# Side-chain substitutions in a nanobody against an Enterobacter photolyase-related protein

The site on this Enterobacter deoxyribodipyrimidine photo-lyase-related protein posed a mixed chemical problem. An alanine-rich helical face offered nonpolar surface, while the neighbouring loops presented carboxylates and backbone groups that are costly to bury without partners. The binder was a 120-residue nanobody (VHH).

Target sequence: MTELRLILGDQLNPHHSWFDACNPNVIYVMLELRAETAYVLHHAQKVIAIFAAMRAFASALKEKGHRVRYVRLSDGSNRGALEDNLNALVAHYGADRVIWQEPDEWRLDTQLQAWANAASVETACVSSEHFFTHP

Starting binder: QVKLQQSGGGLVQPGGSLRLSCAASESIPSRYILGWYRQAPGNQRELVATIISSGATWYADSVKGRFTISRDNAKNTVYLQMNNLEPGDTAVYYCNLIIIYSYGSLDLYWGQGTQVTVSS

Predicted complex (target, then binder):
Amino acid sequence: MTELRLILGDQLNPHHSWFDACNPNVIYVMLELRAETAYVLHHAQKVIAIFAAMRAFASALKEKGHRVRYVRLSDGSNRGALEDNLNALVAHYGADRVIWQEPDEWRLDTQLQAWANAASVETACVSSEHFFTHP
Amino acid sequence: QVKLQQSGGGLVQPGGSLRLSCAASESIPSRYILGWYRQAPGNQRELVATIISSGATWYADSVKGRFTISRDNAKNTVYLQMNNLEPGDTAVYYCNLIIIYSYGSLDLYWGQGTQVTVSS
Repeated sequence: MTELRLILGDQLNPHHSWFDACNPNVIYVMLELRAETAYVLHHAQKVIAIFAAMRAFASALKEKGHRVRYVRLSDGSNRGALEDNLNALVAHYGADRVIWQEPDEWRLDTQLQAWANAASVETACVSSEHFFTHP
Repeated sequence: QVKLQQSGGGLVQPGGSLRLSCAASESIPSRYILGWYRQAPGNQRELVATIISSGATWYADSVKGRFTISRDNAKNTVYLQMNNLEPGDTAVYYCNLIIIYSYGSLDLYWGQGTQVTVSS
């Protein structure tokens, strides 16, 4: 059983319960998308900084032994749209399940729910655990 | 209103070292992205290194292994240790702070810039 877990750019929380232990059946997915970042961010420099933060988080997860598939904006494999990338990754890994954390932004939440309704694989949405902050 | 005060640049010979500092005027909230950018004459500003609130770091390939970003949370200060400097590292270096709020809202702040010149 292969499970994809999508991490969004505002969900870079190493204390989320997802990261408590390594699981060889789980692949964390992070995507650099122009449309998503343009909607959330209003400035090109904010976009670049968010992508750098995502890359730092992905590197830290890999150092702890987690499996991470990171798709850069400039990668030839990047299909541009969130849905197209998720479909391609599901096919590539033969994934049985896709999970994401609840987005803060309603348009992204709507987009993921619509994708899930048409998806051929099991999907789920879990808490972002944003309320579990540390000093 | 957060202000970022930079220090530590200058002229060095190839192979030399410098440490840049960037101090924030106030405590930084718990969710943030700190970074160092550089801009050489005639070029666009490029991201060099990033540290996020978890302590995770990222480096551009051109500086990996030579530059180290670090933070002193008690002093609200971020550092860039630059070793084995090359003429290609000559640029104005800017620190950057992004504060992340709920619902995707972001504030962005820049330091004033610090010249680094690597020359014989």

All structures and binding outcomes here are computed predictions, with no affinity measurements behind them. Residues are numbered sequentially along each chain, not by an antibody scheme. Each variant was made from, and compared with, the best design so far, called the template.

## Serine in place of Gly104, isoleucine in place of Leu108

In the binder's CDR3, Gly104 grazed target Val40, and Leu108 lay against target Gln45 and Lys46. Swapping in serine and isoleucine was predicted to leave an about equally good binder, so the template stayed. Ser104 formed backbone and side-chain hydrogen bonds with target Glu105, but Ile108 retained only Lys46, and binder Trp110 lost its hydrogen bond to Gln45. Gains and losses may have cancelled.

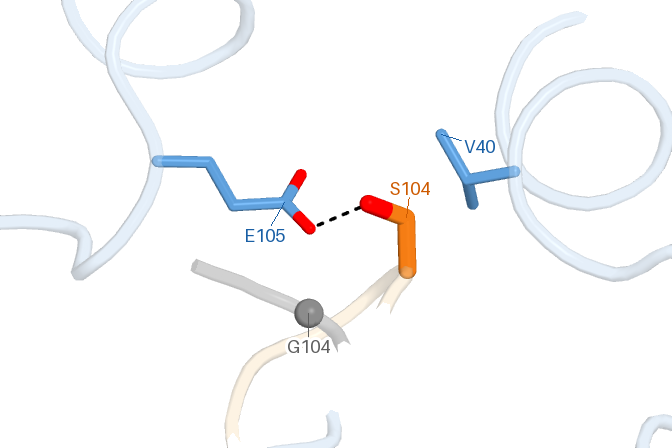
Serine in place of binder Gly104 near target Val40 and Glu105, with the old side chain gray, the new one orange and target residues blue. Here and below, any dashes link polar atoms that lie close in one sampled model; a bond that most other predictions lack is treated as absent in the text.

## Alanine in place of Ile52

Binder Ile52, in CDR2, packed against target Ala53 and Phe57. With alanine there, the binder ranked far below the template in predicted binding. No reliable pose emerged. A lone methyl group probably could not fill the nonpolar space that isoleucine had occupied.

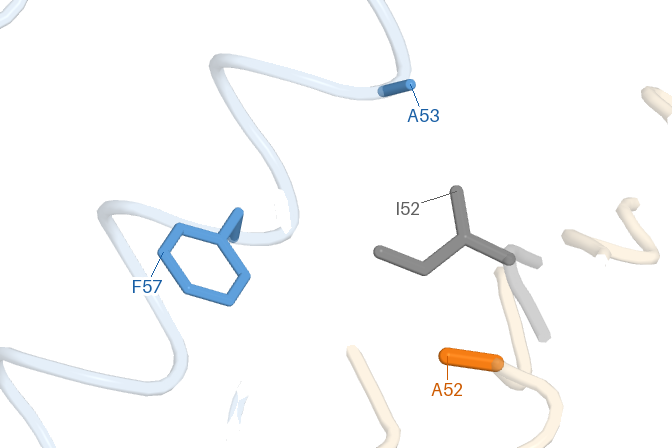
Alanine in place of binder Ile52, with target Ala53 and Phe57.

## Serine in place of Gly104

Binder Gly104, at the edge of target Val40, was now replaced alone. Carrying serine, the binder was predicted to bind far better and became the template. Ser104 packed against Val40 and again bonded to target Glu105 through backbone and hydroxyl. Binder Arg31 gained salt bridges to target Asp10 and Asp104, and binder Ile52 reached target Leu12, although the Trp110 hydrogen bond was again lost. Serine probably anchored the loop at the carboxylate, a benefit that Ile108 had apparently offset earlier.

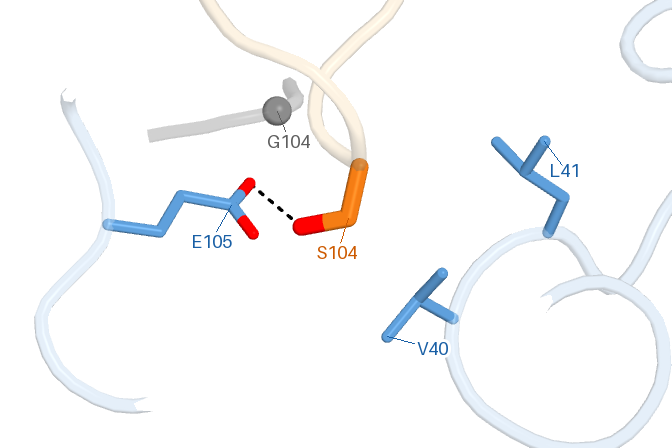
Serine in place of binder Gly104, with target Val40, Leu41 and Glu105.

## Leucine in place of Ile52

Binder Ile52 now touched target Leu12, Ala53 and Phe57. Relative to the template, leucine greatly weakened the predicted association. Leu52 kept those partners and added target Ala56, but binder Ile33 lost target Ala49 and binder Leu106 lost target Ile50. Moving the side-chain branch outward may have disturbed how the binder sat on the helix.

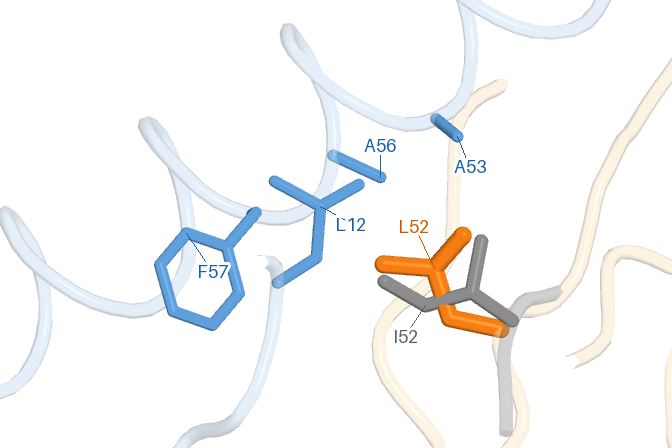
Leucine in place of binder Ile52, with target Leu12, Ala53, Ala56 and Phe57.

## Glutamate in place of Ser102, glycine in place of Tyr103

In CDR3, binder Ser102 hydrogen-bonded to target Glu105. Binder Tyr103 contacted target Gly9, Asp10, Glu36, Val40 and Leu108, with a backbone bond to Asp10. Following both substitutions, the modelled complex was about equally stable, and neither was kept. The new residues only brushed target Asp104, while binder Ser104 lost its backbone bond to Glu105 and gained a hydrogen bond to Asp10. The contacts did not explain this tolerance, though tyrosine may have contributed less than its footprint suggested.

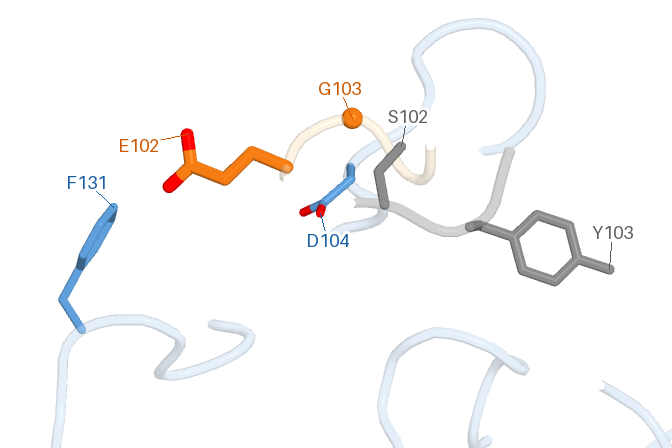
Glutamate and glycine in place of binder Ser102 and Tyr103, with target Asp104 and Phe131.

## Tryptophan in place of Arg31

Binder Arg31, in CDR1, formed salt bridges with target Asp10 and Asp104 and hydrogen bonds with target His130 and the Asp10 backbone. The tryptophan variant's predicted engagement with the target faded. Trp31 rested against target Asn13 and His130 without any of those polar bonds. A neutral ring was probably a poor exchange for a positive charge beside two carboxylates.

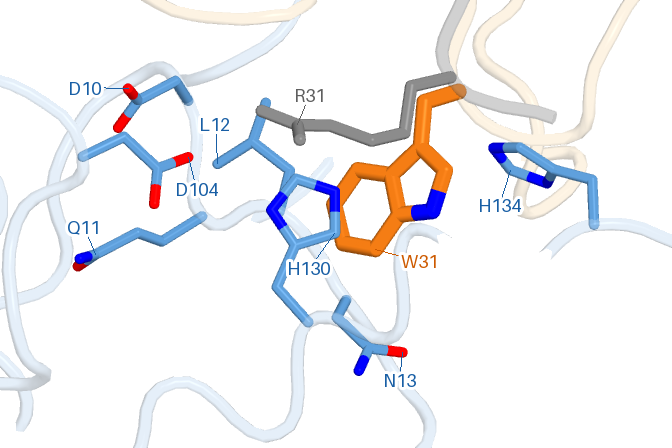
Tryptophan in place of binder Arg31, with target Asp10, Asn13, Asp104 and His130.

## Leucine in place of Tyr103

Binder Tyr103 spanned target Gly9, Asp10, Glu36, Val40 and Leu108. Swapping in leucine gave a stronger predicted binder, which became the template. Leu103 kept Gly9, Asp10 and the backbone bond to Asp10, gave up the other contacts and reached target Ile50. Binder Arg31 lost its Asp10 salt bridge but packed against target His130. The compact aliphatic chain probably fitted between loop and helix better than the ring had.

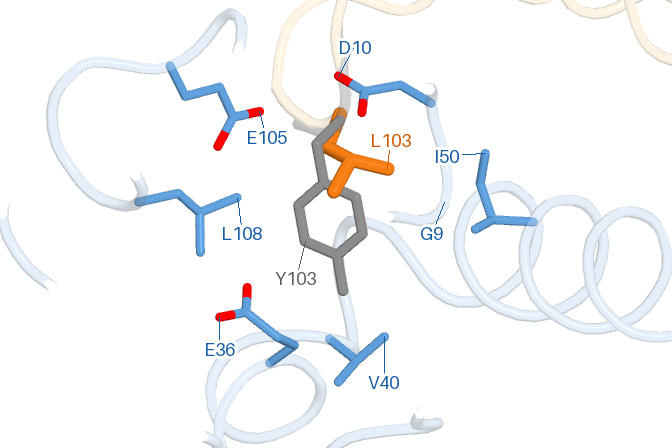
Leucine in place of binder Tyr103, with target Gly9, Asp10, Glu36, Val40 and Ile50.

## Valine in place of Ile52, isoleucine in place of Leu103

Binder Ile52 contacted target Leu12, Ala53 and Phe57, and binder Leu103 contacted target Gly9, Asp10 and Ile50. With both substitutions, the binder was predicted to rank far below the template. Ile103 reproduced leucine's contacts, whereas Val52 retained only Ala53. Shortening residue 52 was the likelier cause, in keeping with the alanine result, but neither substitution was tested alone.

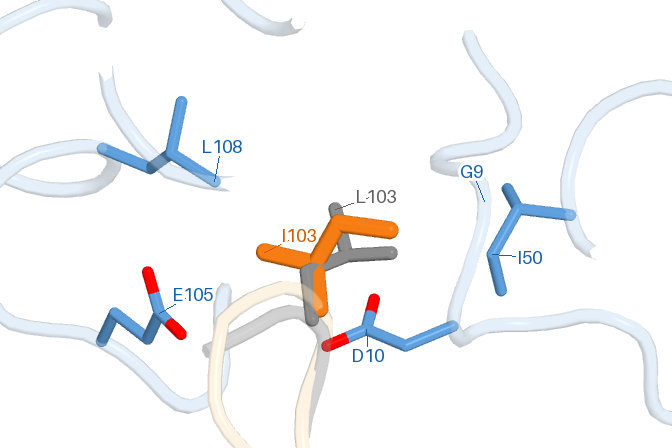
Isoleucine in place of binder Leu103, with target Gly9, Asp10 and Ile50.

## Threonine in place of Ser102, isoleucine in place of Leu106

Binder Ser102 by now only skirted target Asp10, Asp104 and Glu105. Binder Leu106, also in CDR3, packed against target Lys46 and Ile50, with a backbone bond to Lys46. Carrying both substitutions, the binder was expected to bind worse than the template. Thr102 hydrogen-bonded to Glu105 and Ile106 added target Leu41, but binder Leu103 lost Ile50 and its bond to Asp10. Either β-branched residue could have shifted the loop.

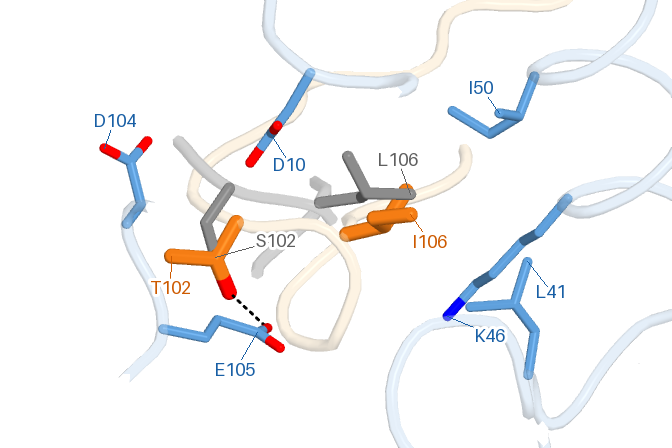
Threonine and isoleucine in place of binder Ser102 and Leu106, with target Leu41, Lys46, Ile50, Asp104 and Glu105.

## Alanine in place of Ser54

Binder Ser54, in CDR2, lay against target Pro14. Relative to the template, alanine did not appreciably alter the predicted association and was not retained. Ala54 made the same contact, suggesting that the serine hydroxyl contributed little.

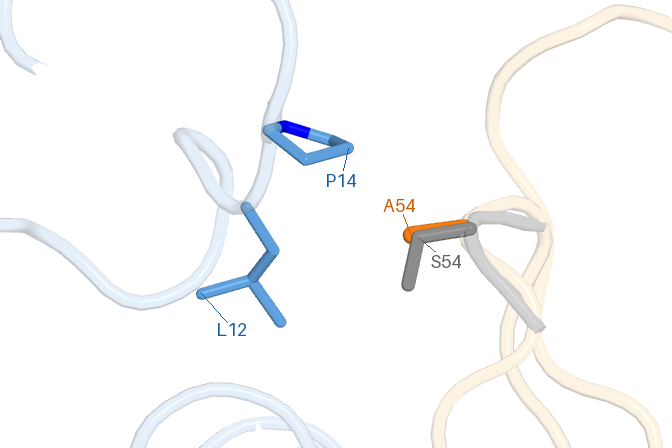
Alanine in place of binder Ser54, with target Leu12 and Pro14.

## Valine in place of Ile33

Binder Ile33, in CDR1, covered target Ala49, Ile50 and Ala53. Following the change to valine, the computed complex was about as stable as before, and the template stood. Val33 kept both alanines. It lost Ile50, as did binder Leu103, but binder Ile100 picked up that contact and may have compensated.

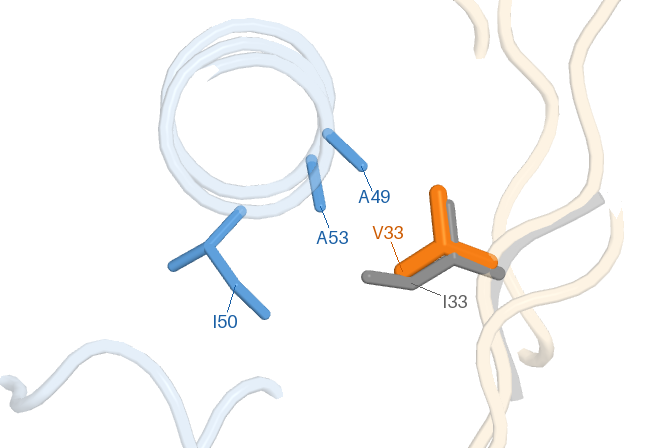
Valine in place of binder Ile33, with target Ala49, Ile50 and Ala53.

## Isoleucine in place of Tyr101

Binder Tyr101, in CDR3, made only marginal contact with target Asp104. The isoleucine variant's predicted engagement remained roughly steady, and tyrosine was kept. Ile101 was equally peripheral, so this side chain probably mattered little to the interface.

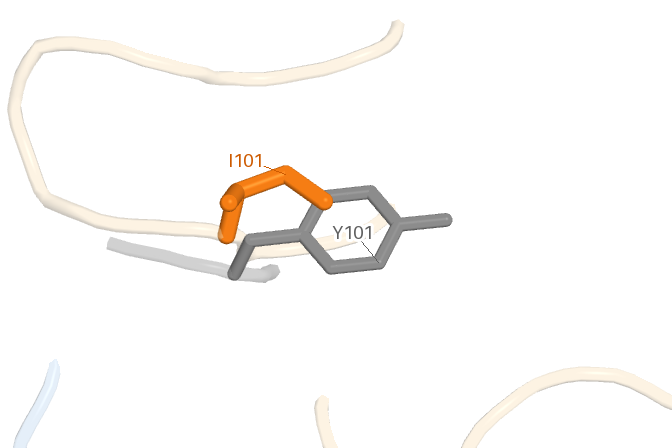
Isoleucine in place of binder Tyr101, with no target residue close enough to be drawn.

## Threonine in place of Leu103

Binder Leu103 packed against target Gly9, Asp10 and Ile50. Swapping in threonine left a much weaker predicted binder. Thr103 kept the backbone bond to Asp10, touched target Leu108 and hydrogen-bonded to target Glu105, but lost Gly9 and Ile50. The new polar bond apparently could not replace leucine's nonpolar bulk.

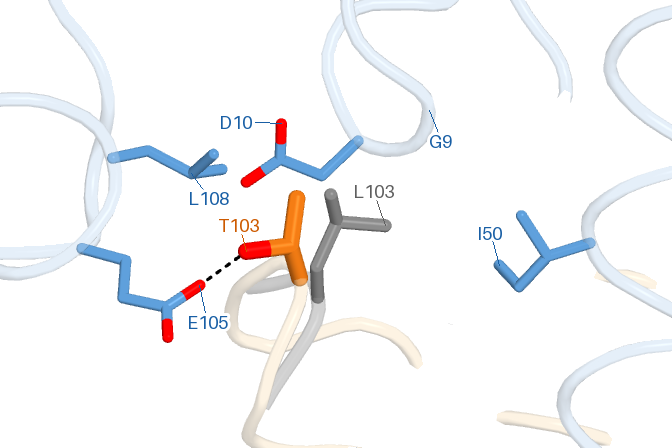
Threonine in place of binder Leu103, with target Gly9, Asp10, Ile50, Glu105 and Leu108.

## Phenylalanine in place of Thr50, glutamate in place of Ile98

Binder Thr50, in CDR2, grazed target Ala52, and binder Ile98, in CDR3, packed against target Lys46. With both substitutions, the binder fell far below the template in predicted binding. Its pose was too uncertain to assign contacts. The ring may have crowded the helix, or the carboxylate may have been buried against nonpolar surface despite the nearby lysine; the two effects could not be separated.

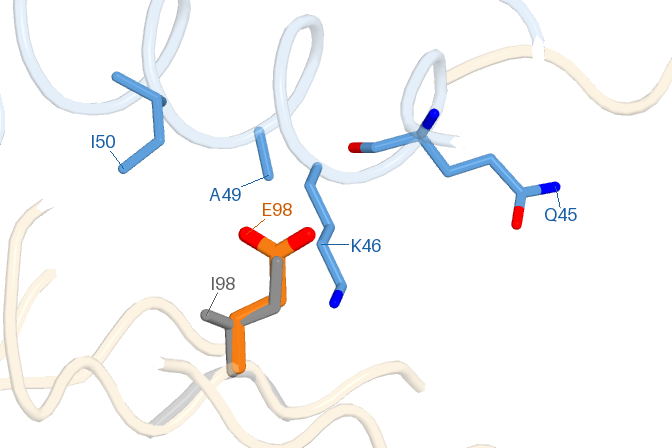
Glutamate in place of binder Ile98, overlaid on the template's pose, with target Gln45, Lys46, Ala49 and Ile50.

## Glycine in place of Leu103

Binder Leu103 bridged target Gly9, Asp10 and Ile50 and bonded to Asp10 through its backbone. Carrying glycine, the binder was predicted to bind far worse. Gly103 merely brushed target Asp104 and Glu105, and binder Ser104 traded both Glu105 bonds for one to Asp10. Lost packing and added flexibility probably unsettled the loop. Glycine's earlier neutral result had come alongside Glu102 and against the less favourable tyrosine template.

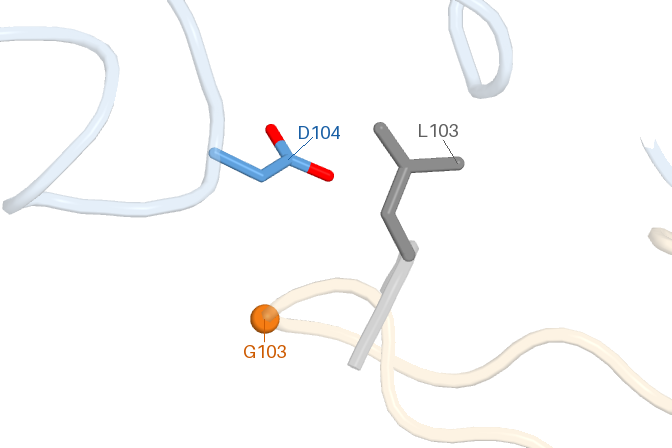
Glycine in place of binder Leu103, with target Asp104.

## Tyrosine in place of Ser54, asparagine in place of Ser105

Binder Ser54 touched only target Pro14, and binder Ser105, in CDR3, had no persistent contact. Relative to the template, the pair strengthened the predicted association and was carried forward. Tyr54 spread across target Asn13, Pro14 and His15, while Asn105 lightly touched target Glu105, against which binder Ser102 also packed. Aromatic packing on the proline-containing loop was a plausible source of the gain, although neither substitution was isolated.

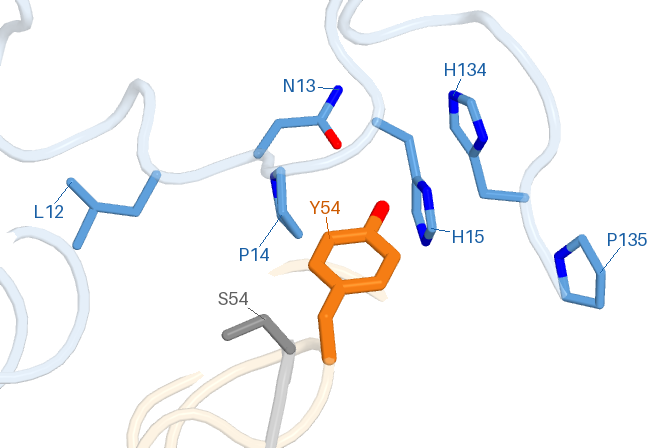
Tyrosine in place of binder Ser54, with target Asn13, Pro14, His15 and His134.

## Phenylalanine in place of Ile100

Binder Ile100, in CDR3, rested against target Asp10. Following its replacement by phenylalanine, the modelled complex was far less stable. Phe100 kept Asp10 and added target Ile50, so the contacts offered no explanation. The rigid ring may have been awkward to accommodate.

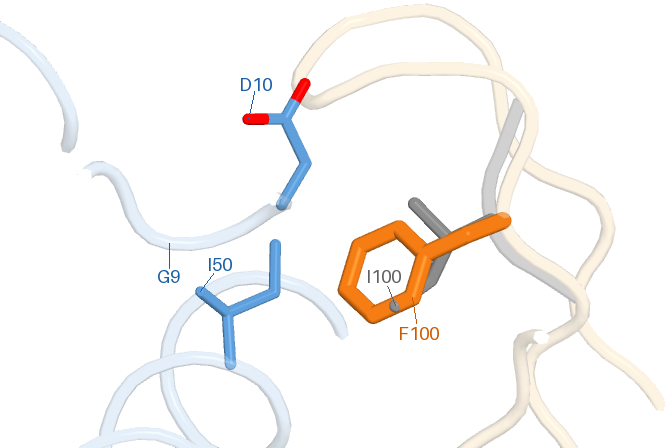
Phenylalanine in place of binder Ile100, with target Gly9, Asp10 and Ile50.

## Leucine in place of Tyr54, histidine in place of Leu103

Binder Tyr54 covered target Asn13, Pro14 and His15. Binder Leu103 packed against target Gly9, Asp10 and Ile50, with backbone bonds to Asp10 and Glu105. This variant's predicted engagement faded sharply. Leu54 exchanged Asn13 for target His134. His103 lost Gly9, Ile50 and the Glu105 bond, instead touching target Leu108 and bonding to target Asp104. The lost packing resembled that seen with threonine, but either substitution could have contributed.

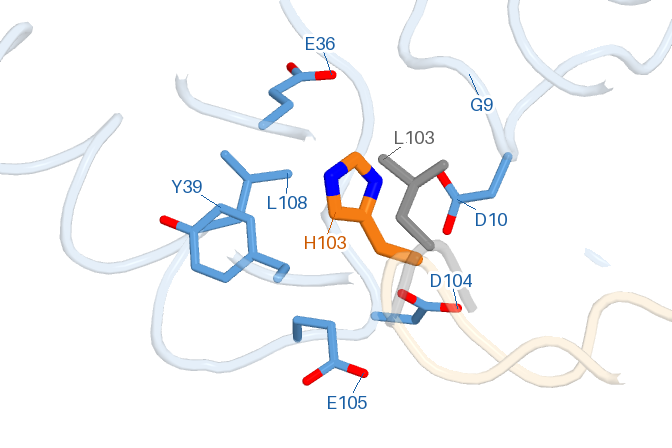
Histidine in place of binder Leu103, with target Gly9, Asp10, Asp104, Glu105 and Leu108.

## The final design and what the target favours

The best design carried Tyr54, Leu103, Ser104 and Asn105. Its modelled interface was confident, and it was predicted to bind far better than the starting nanobody.

Final binder: QVKLQQSGGGLVQPGGSLRLSCAASESIPSRYILGWYRQAPGNQRELVATIISYGATWYADSVKGRFTISRDNAKNTVYLQMNNLEPGDTAVYYCNLIIIYSLSNLDLYWGQGTQVTVSS

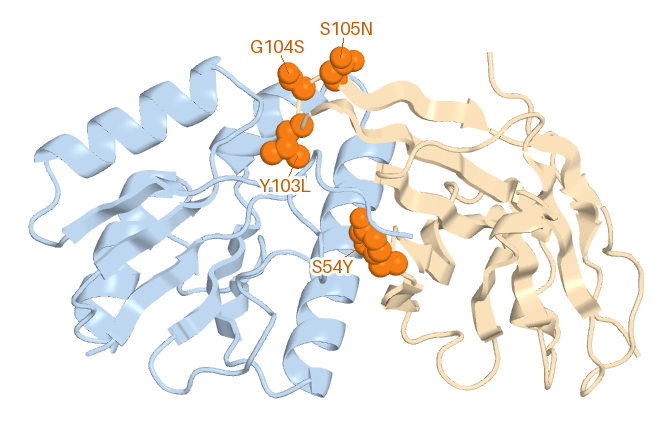
The whole final complex, with the target pale blue, the binder pale orange and side chains that differ from the start as orange spheres.

On the nonpolar surface, the predictions favoured precisely shaped aliphatic side chains: binder Ile52 against target Leu12, Ala53 and Phe57, and binder Leu103 between target Gly9, Asp10 and Ile50. Binder Ile33, Trp58, Ile98, Leu106 and Leu108 covered the rest of the helical face. At the acidic loops, they favoured a small hydrogen-bonding residue, binder Ser104, beside target Glu105, and a cation, binder Arg31, near target Asp10 and Asp104. Binder Tyr54 over target Pro14 was supported only together with Asn105. Valine at binder position 33 and isoleucine at 101 were tolerated.

The predictions argued against shortening or rebranching binder Ile52, putting glycine or a polar residue in place of Leu103, and placing an aromatic ring at 31 or 100. Isoleucine at 108 and the pairs Phe50 with Glu98 and Thr102 with Ile106 were also disfavoured. Added contacts often accompanied weaker predicted binding, so shape and chemical match appeared to matter more than the extent of contact.